A walk along the binding face of a minibinder for 4-oxalocrotonate tautomerase

The target is 4-oxalocrotonate tautomerase from Sphingomonadales, and the binder is a 71-residue helical minibinder. The two sequences come first.

Target sequence: MITTTGEEEMPLWTIYHPVDAYTPETKAEIAKTIVDFYPMLPAFYVGVVFHEMPRDRMFVSGKPTDDFVRIAVDHIARQFPEDALAQKWLNHVSASLAAFTSDLGYRWEVHFDETPFKFWRIQGYPAPLPDSETERKWKADDAASLYDFAA

Starting binder sequence: MSEEAERIFEAFVADLRKEVSSLPSFSEEEFEKRVALAREVYASQSSAEKQKKFRKRFAAAMIERFSREAQ

The two are predicted to dock like this:
Amino acid sequence: MITTTGEEEMPLWTIYHPVDAYTPETKAEIAKTIVDFYPMLPAFYVGVVFHEMPRDRMFVSGKPTDDFVRIAVDHIARQFPEDALAQKWLNHVSASLAAFTSDLGYRWEVHFDETPFKFWRIQGYPAPLPDSETERKWKADDAASLYDFAA
Amino acid sequence: MSEEAERIFEAFVADLRKEVSSLPSFSEEEFEKRVALAREVYASQSSAEKQKKFRKRFAAAMIERFSREAQ
Repeated sequence: MITTTGEEEMPLWTIYHPVDAYTPETKAEIAKTIVDFYPMLPAFYVGVVFHEMPRDRMFVSGKPTDDFVRIAVDHIARQFPEDALAQKWLNHVSASLAAFTSDLGYRWEVHFDETPFKFWRIQGYPAPLPDSETERKWKADDAASLYDFAA
Repeated sequence: MSEEAERIFEAFVADLRKEVSSLPSFSEEEFEKRVALAREVYASQSSAEKQKKFRKRFAAAMIERFSREAQ
């Protein structure tokens, strides 16, 4: 499947960060910033999980650290149609998150993995096709609901 | 955060602002946004030692950000 960013994926963002880097208010701001990367998706597709890491549980260069933020993103069913579009989007993501990372003096890395669309279930349903009537309904409702997915 | 920790942070911000305001890409809007976020991080540090370490990192980050074009 060949699609554009933000139209057919359920991104899961896993953020590993120092225990005292982010207050609940800042975490909410980060999560909102991340949801805004996917304006065409139902908002509930975007999950963000924060892992507060004490110094002795995060190692860089074989050394414990308290100044590093590591972000792993799983895009389900995401394929960028062109490398240039992917890089432009990644540059925007990086610039938007810098306020919470490098601009606060943290080293940081983010990477993106992709999972095939067919390996995805939402509320037990197969995910609806991108830009389908069901997906538009789910976006409007901000919730999954029963739909006819039998082939 | 204690009143003393808050006073120390605000004095630090005032000094930092003086230092970065002459840098080539300084923006008051971008600086104030980062200061607001830094204030929250600073307040969440568990000790004065960690607060001091954070102030040093944040100062270096702001100098780097405003020394470069197109941020």

The target's site combines helix residues (T26, E29, A99, F100, S102, D103 and L104) with loop residues (D20, A21, T23, D66, D67, G105 and Y106). Two features stand out: a greasy strip around A99, F100 and L104, and a scatter of acids, with D20 on one side, D66 and D67 on another, and D103 beside the strip.

The binder meets this surface with its second and third helices and the loop between them. On helix 2, R34 pairs its charge with target D103 and lies against A99, L37 covers A99 and F100, V41 sits on A21, and S44 hydrogen-bonds to the backbone of D20. In the loop, Q45 also reaches D20. On helix 3, K50 pairs with D20, K53 with D66, and R57 with D66 and D67. F54 and F58 cover L104, while A61, M62 and R65 gather around D103.

Everything below, structures and outcomes alike, comes from a prediction model rather than an experiment, and real binding may differ. Each variant is compared with the parent sequence, meaning the best design so far.

The first variant combines K53->T and F54->M, both on helix 3. K53 forms a salt bridge with target D66, though it also sits near the like-charged target R55; F54 rests on target L104. In the event of these two replacements, affinity for the target will probably decrease, and by a large margin. The model no longer settles on a placement for the binder, so there are no new contacts to read. A plausible reason is the loss of K53's positive charge opposite an acid. The parent sequence stays as it was.

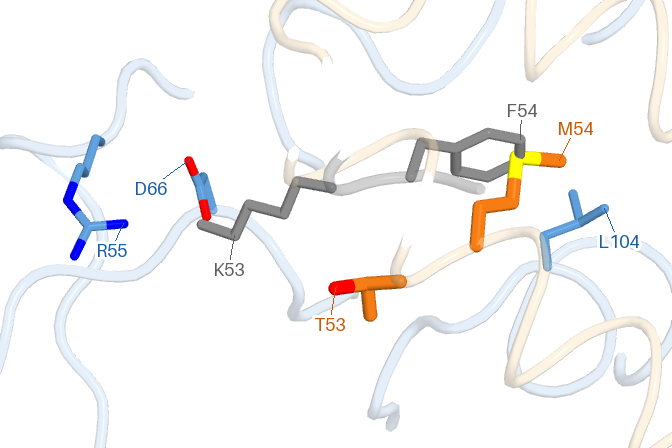
Close-up of K53->T and F54->M near target residues R55, D66 and L104, with the old side chains gray, the new ones orange and the target's residues blue. Throughout, dashed lines are the polar contacts of just the one model drawn; only those that persist from model to model count as bonds in the text.

The next variant changes two arginines that both pair with target D103: R34->Y on helix 2, which also lies on A99, and R65->Q on helix 3. Swapping in this pair will probably leave the binder a much weaker binder of the target. Again the model finds no trustworthy arrangement. Both replacements remove a positive charge facing D103, which likely matters, though the pair cannot be separated. The parent sequence is unchanged.

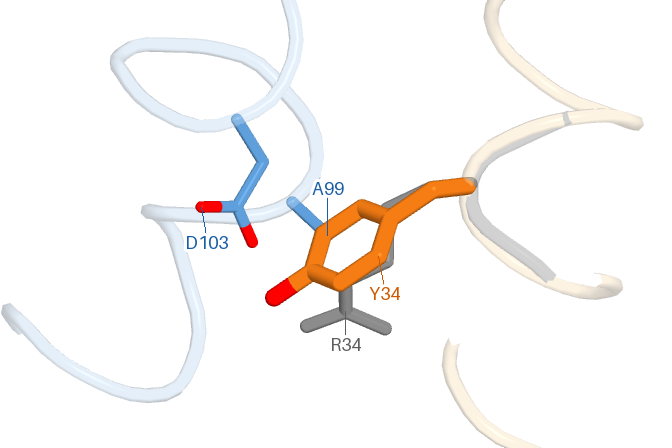
Close-up of R34->Y, laid onto the earlier design's pose, with target residues A99 and D103.

Now come V41->I and F54->I. V41 is on helix 2 against target A21, and F54 is on helix 3 against target L104. When both are introduced, the complex with the target is predicted to be much weaker, with no dependable pose. Isoleucine lacks the aromatic ring that F54 lays on L104, which may be part of the trouble. Neither replacement is kept.

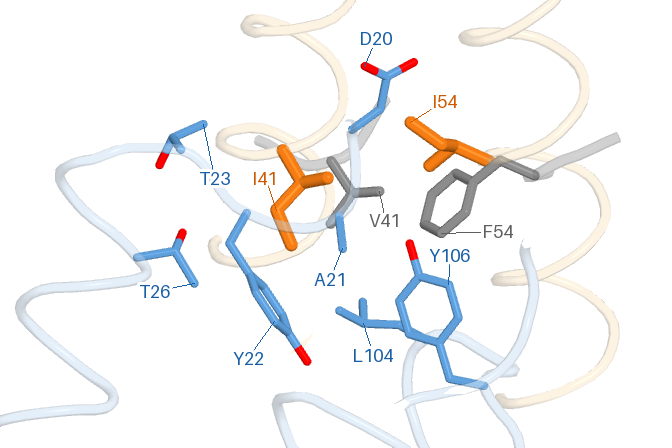
Close-up of V41->I and F54->I, with target residues including A21, T23, L104 and Y106.

The following variant carries R34->F and F54->V. R34 again supplies the salt bridge to target D103 and contact with A99; F54 covers target L104. For this variant, the interface with the target is expected to bind far worse, and the binder's position is left unresolved. Phenylalanine cannot replace arginine's charge beside an acid, a likely contributor. The parent sequence carries on as before.

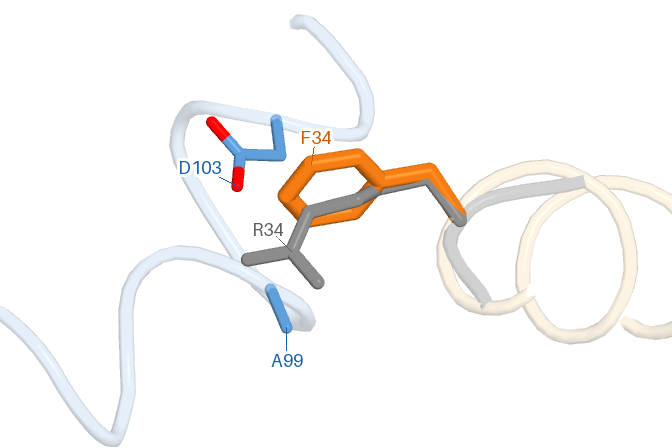
Close-up of R34->F, laid onto the earlier design's pose, with target residues A99 and D103.

Four replacements come together next: R34->L, A38->K, Q45->R and A61->V. R34 pairs with target D103, A38 only grazes target L104, Q45 hydrogen-bonds to the backbone of target D20, and A61 sits against D103. In the event of all four, affinity for the target will probably decrease sharply. No reliable pose remains, and with so many changes the blame cannot be assigned. The set is dropped.

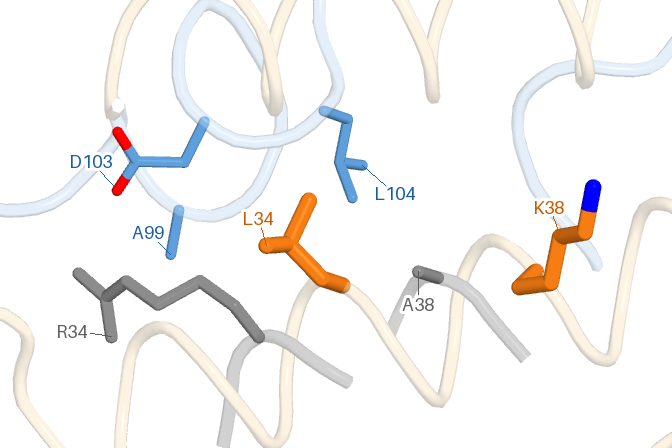
Close-up of R34->L and A38->K, laid onto the earlier design's pose, with target residues A99, D103 and L104.

The next variant trims two neighbors on helix 2, E40->A and V41->A. E40 makes only light contact with target T23 and T26, while V41 packs against target A21. Swapping in both will probably leave the binder a much stronger binder of the target. A40 still skims T23 and T26, and A41 now lightly touches D20, A21 and Y106. Elsewhere S44 trades its hydrogen bond for packing on D20, F58 adds contact with D103, and K53 gives up its salt bridge with D66. The smaller side chains may let this stretch of helix fit more easily, but the two effects are not isolated. Both replacements are carried forward in a new parent sequence.

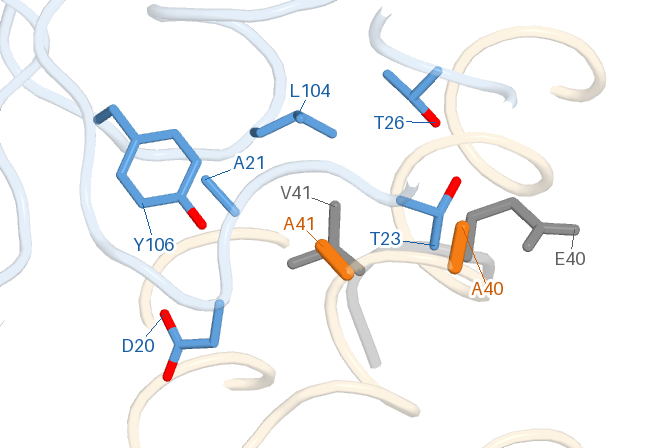
Close-up of E40->A and V41->A, with target residues including D20, A21, T23, T26 and Y106.

Helix 3 then takes four replacements: K50->E, R57->E, F58->I and A61->L. In the current parent sequence K50 lies loosely near target D20 and D66, R57 packs on D67 and G105, F58 covers D103 and L104, and A61 touches D103. When these are introduced, the complex with the target is predicted to be much weaker, without a believable pose. Two new negative charges near the target's acids should repel, a likely part of the cause. The parent sequence with A40 and A41 stays.

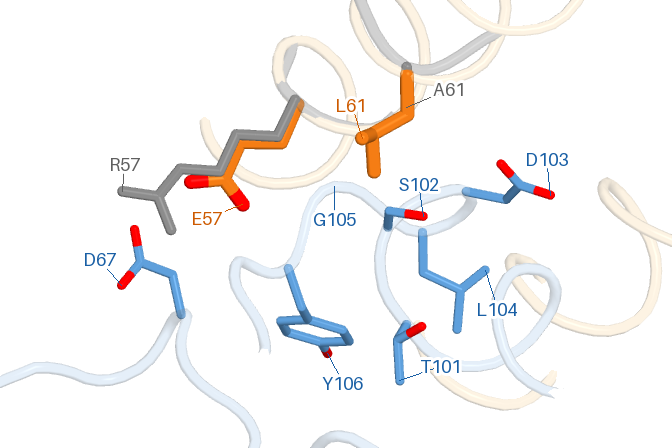
Close-up of R57->E and A61->L, laid onto the earlier design's pose, with target residues including D67, D103, L104 and G105.

On helix 2, the next variant has L37->I and A38->G. L37 covers target A99 and F100; A38 just grazes L104. For this variant, the interface with the target is expected to bind worse. I37 keeps its two contacts and adds L104, and K53 regains a salt bridge with D66, but F58 and M62 both lose their packing on D103. Glycine tends to loosen a helix, which may account for some of this. The parent sequence does not change.

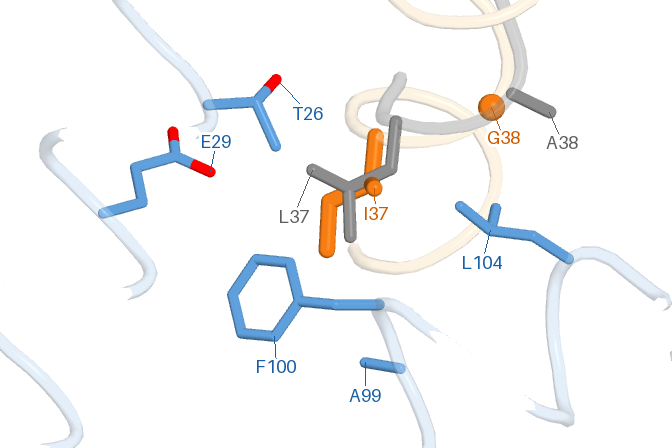
Close-up of L37->I and A38->G, with target residues including A99, F100 and L104.

The same stretch is tested with K33->A and L37->P. K33 makes slight contact with target A99, and L37 packs on A99 and F100. In the event of these replacements, affinity for the target will probably decrease greatly, and the model offers no secure pose. Proline in the middle of a helix usually disrupts it, a likely explanation here. Both are set aside.

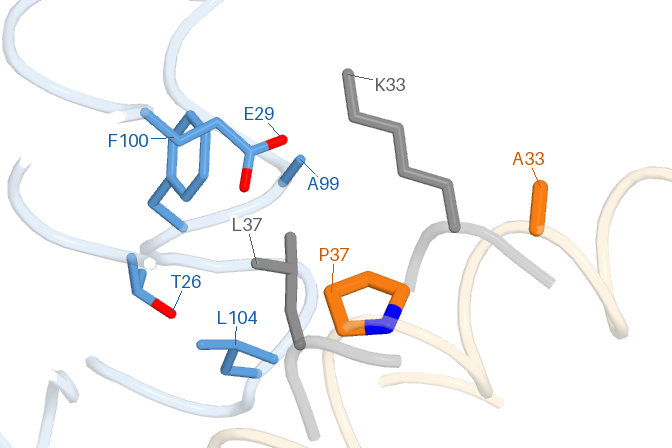
Close-up of K33->A and L37->P, with target residues including T26, A99 and F100.

Next are L37->F on helix 2, at the same greasy strip, and K50->R on helix 3, where the lysine sits loosely near target D20 and D66. Swapping in these two will probably leave the binder a much weaker binder of the target. Yet F37 still packs on A99 and F100, R50 forms salt bridges with D20 and D66, and S44 and S46 gain hydrogen bonds to D20, at the cost of packing by S44 and Q45. The contacts do not explain the result. The parent sequence remains.

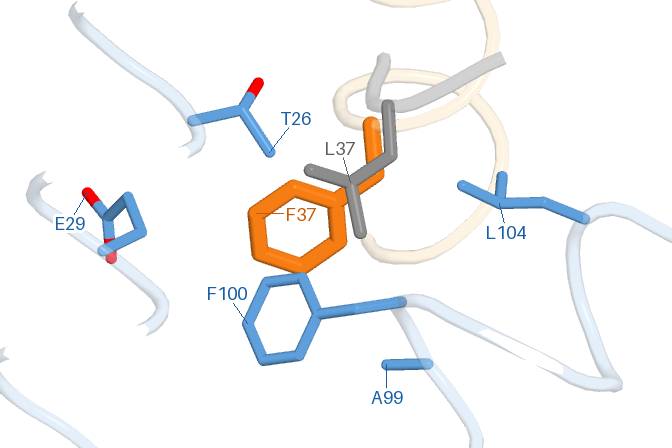
Close-up of L37->F, with target residues including A99, F100 and L104.

The variant after that replaces two helix 3 neighbors, R57->L and F58->Q. R57 packs on target D67 and G105, and F58 covers D103 and L104. When both are introduced, the complex with the target is predicted to be much weaker, its geometry no longer defined. Leucine has no charge to offer D67, and this probably hurts. Neither is carried forward.

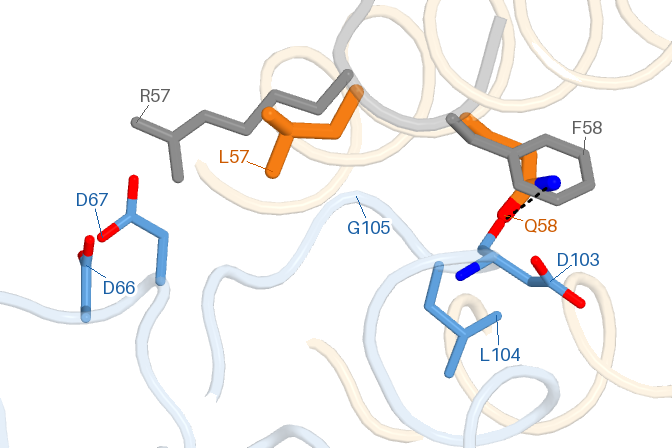
Close-up of R57->L and F58->Q, with target residues including D67, D103, L104 and G105.

S46->I in the loop and R65->M on helix 3 come next. S46 lightly touches target D20, and R65 pairs with target D103. For this variant, the interface with the target is expected to bind far worse. I46 holds no lasting contact, M65 only skims D103, and F58 loses its packing there, although K50 gains a salt bridge with D20. The missing charge pair at D103 is a likely factor. The parent sequence is kept.

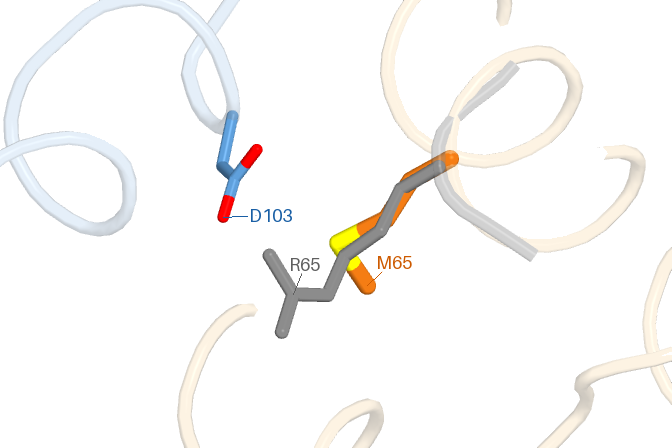
Close-up of R65->M, with target residue D103.

Another set of four follows: L37->I, Q45->K, S47->T and K53->R. L37 packs on target A99 and F100, and Q45 packs on target D20; S47 and K53 have no steady contact in this parent sequence. In the event of these replacements, affinity for the target will probably increase. I37 adds L104 to its contacts. K45 forms a salt bridge with D20, hydrogen-bonds to its backbone and also bonds to Y106, while R53 pairs with D66. T47 stays clear of the target, and F58 loses D103. The two new charge pairs with acids probably help, but no single replacement can claim the gain. All four are carried forward, joining A40 and A41.

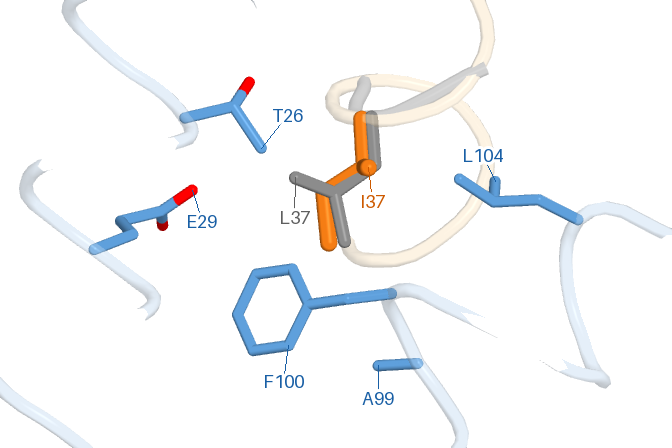
Close-up of L37->I, with target residues including A99, F100 and L104.

From this new parent sequence, the next variant has R34->H and A48->P. R34 still pairs with target D103 and packs on A99; A48, on helix 3, has no steady target contact. Swapping in both will probably leave the binder a weaker binder of the target. H34 keeps the packing and hydrogen-bonds to D103, but the salt bridge is gone, and P48 touches nothing. Histidine is often uncharged, so a weaker pull on D103 is one likely reason. The parent sequence stands.

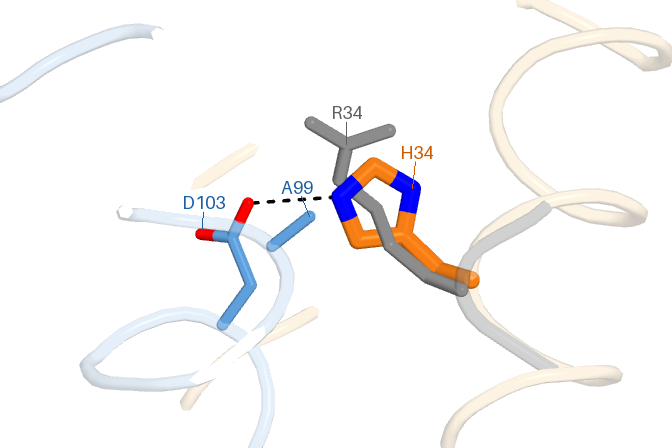
Close-up of R34->H in the variant with A48->P, with target residues A99 and D103.

Four replacements are then tried together: R34->L, S44->N, K45->R and K50->R. R34 is the partner of target D103, S44 packs on D20, K45 binds D20 and Y106, and K50 grazes D20. When they are introduced, the complex with the target is predicted to be weaker. L34 still packs on A99 and D103 but without a salt bridge. N44 reaches the backbone of D20 and touches T23, R45 repeats every contact of K45, and R50 pairs with D20, while I37 loses A99. The lost charge at position 34 may outweigh the gains around D20. The set is not kept.

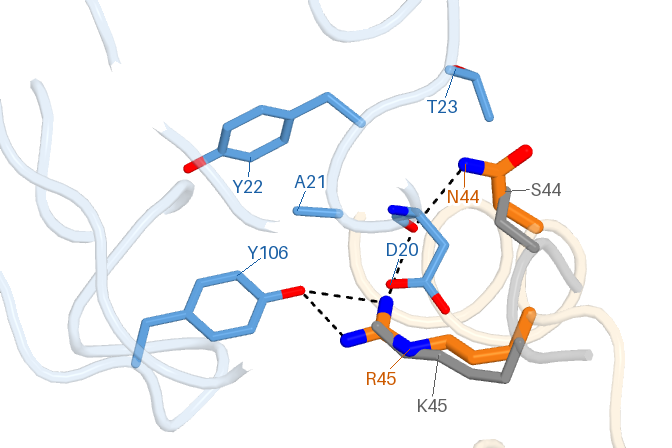
Close-up of S44->N and K45->R, with target residues including D20, T23 and Y106.

F26->Y and E69->P lie in loops, and neither original residue has a steady contact with the target. For this variant, the interface with the target is expected to bind about as well as before. The new residues make no steady contact either, which fits positions away from the interface. The parent sequence is retained without them.

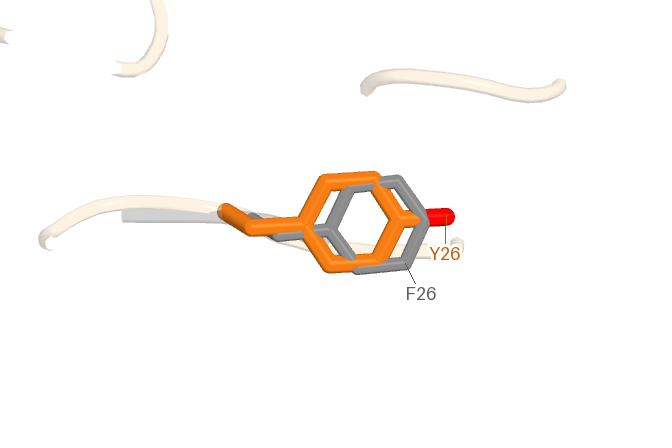
Close-up of F26->Y, with no target residue close enough to be drawn.

R34->H returns, this time with S44->A. R34 holds target D103 and A99, and S44 packs on D20. In the event of this pair, affinity for the target will probably decrease by a large margin. H34 again packs and hydrogen-bonds without a salt bridge, A44 still packs on D20, and I37 loses A99. The weaker charge at position 34 is again a likely factor, though the contacts alone hardly account for so large a drop. The parent sequence stays.

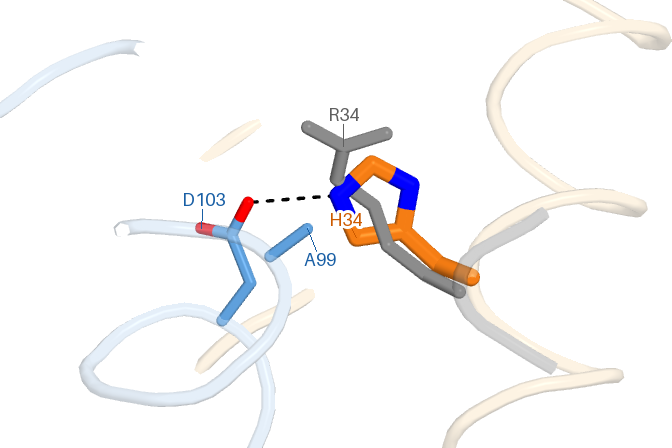
Close-up of R34->H in the variant with S44->A, with target residues A99 and D103.

Helix 3 is changed next with K50->H and A61->I. K50 grazes target D20, and A61 packs on D103. Swapping in the two will probably leave the binder a much weaker binder of the target, with no convincing pose. Isoleucine is bulkier than alanine and may crowd the surface at D103. Neither replacement is kept.

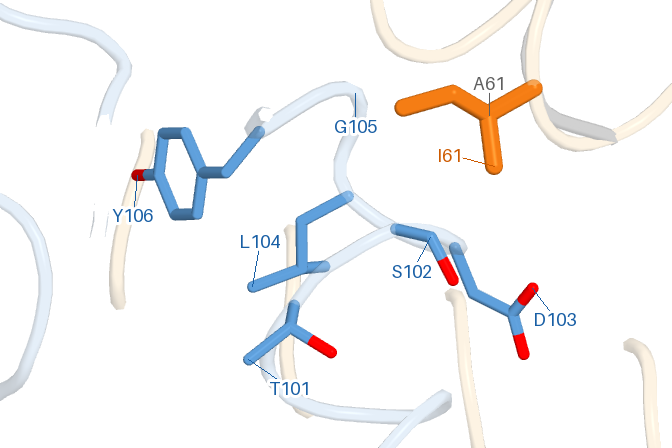
Close-up of A61->I, laid onto the earlier design's pose, with target residues including D103, L104 and Y106.

K45->V and A61->Y follow. K45 offers target D20 a salt bridge and also bonds to Y106, while A61 packs on D103. When both are introduced, the complex with the target is predicted to be much weaker, and its pose cannot be trusted. Valine can neither pair with D20 nor hydrogen-bond through its side chain, a probable part of the loss. The parent sequence is left unchanged.

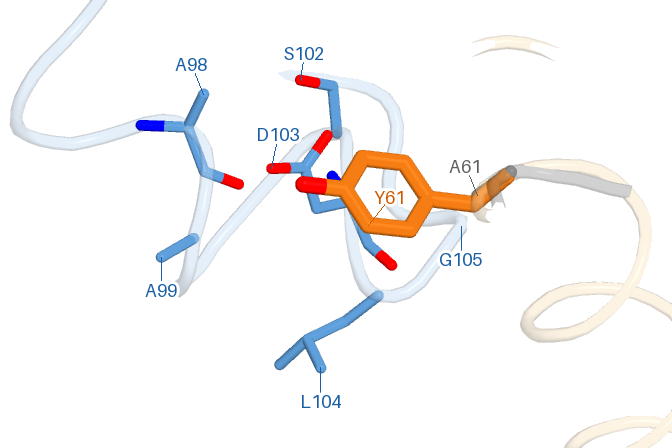
Close-up of A61->Y, laid onto the earlier design's pose, with target residues including A99, D103 and L104.

That was the last variant, so the parent sequence now stands as the overall best. It differs from the start by L37->I, E40->A, V41->A, Q45->K, S47->T and K53->R, and is predicted to bind far better than the starting design.

Final binder sequence: MSEEAERIFEAFVADLRKEVSSLPSFSEEEFEKRVAIARAAYASKSTAEKQKRFRKRFAAAMIERFSREAQ

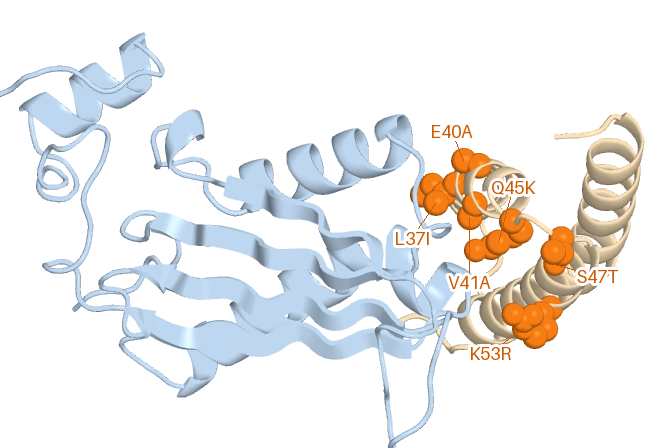
The whole final complex, with the target pale blue, the binder pale orange and the side chains that differ from the start as orange spheres.

What does this target want from a binder? The predictions favor positive charge facing its acids. R34 and R65 serve D103, K45 serves D20, and R53 and R57 serve D66 and D67. Every variant that removes the charge at 34 or 65 is predicted to be worse, although always alongside another change. At 45, lysine belongs to an improved set, and arginine makes the same contacts within a set that falls short. Extra charge pairs do not guarantee a gain: arginine at 50 forms them in two variants, and both are predicted to be weaker.

The strip of A99, F100 and L104 calls for greasy side chains. Phenylalanine at 54 and 58 is the safest choice, since no substitute tried at either position is predicted to hold up. Position 37 accepts isoleucine, but its value depends on company, as it appears in both a weaker and a stronger variant; proline there is best avoided.

Small residues suit the places where the helices run close to the target. Alanine at 40 and 41 comes with the largest predicted gain, and alanine at 61 outlasts valine, leucine, isoleucine and tyrosine, each tested with other changes. The things to avoid are negative charge near the acids, bulk at 61 and the loss of charge at 34. Because most replacements arrive in groups, these are well-supported leanings of the model, and single changes would be the way to test them.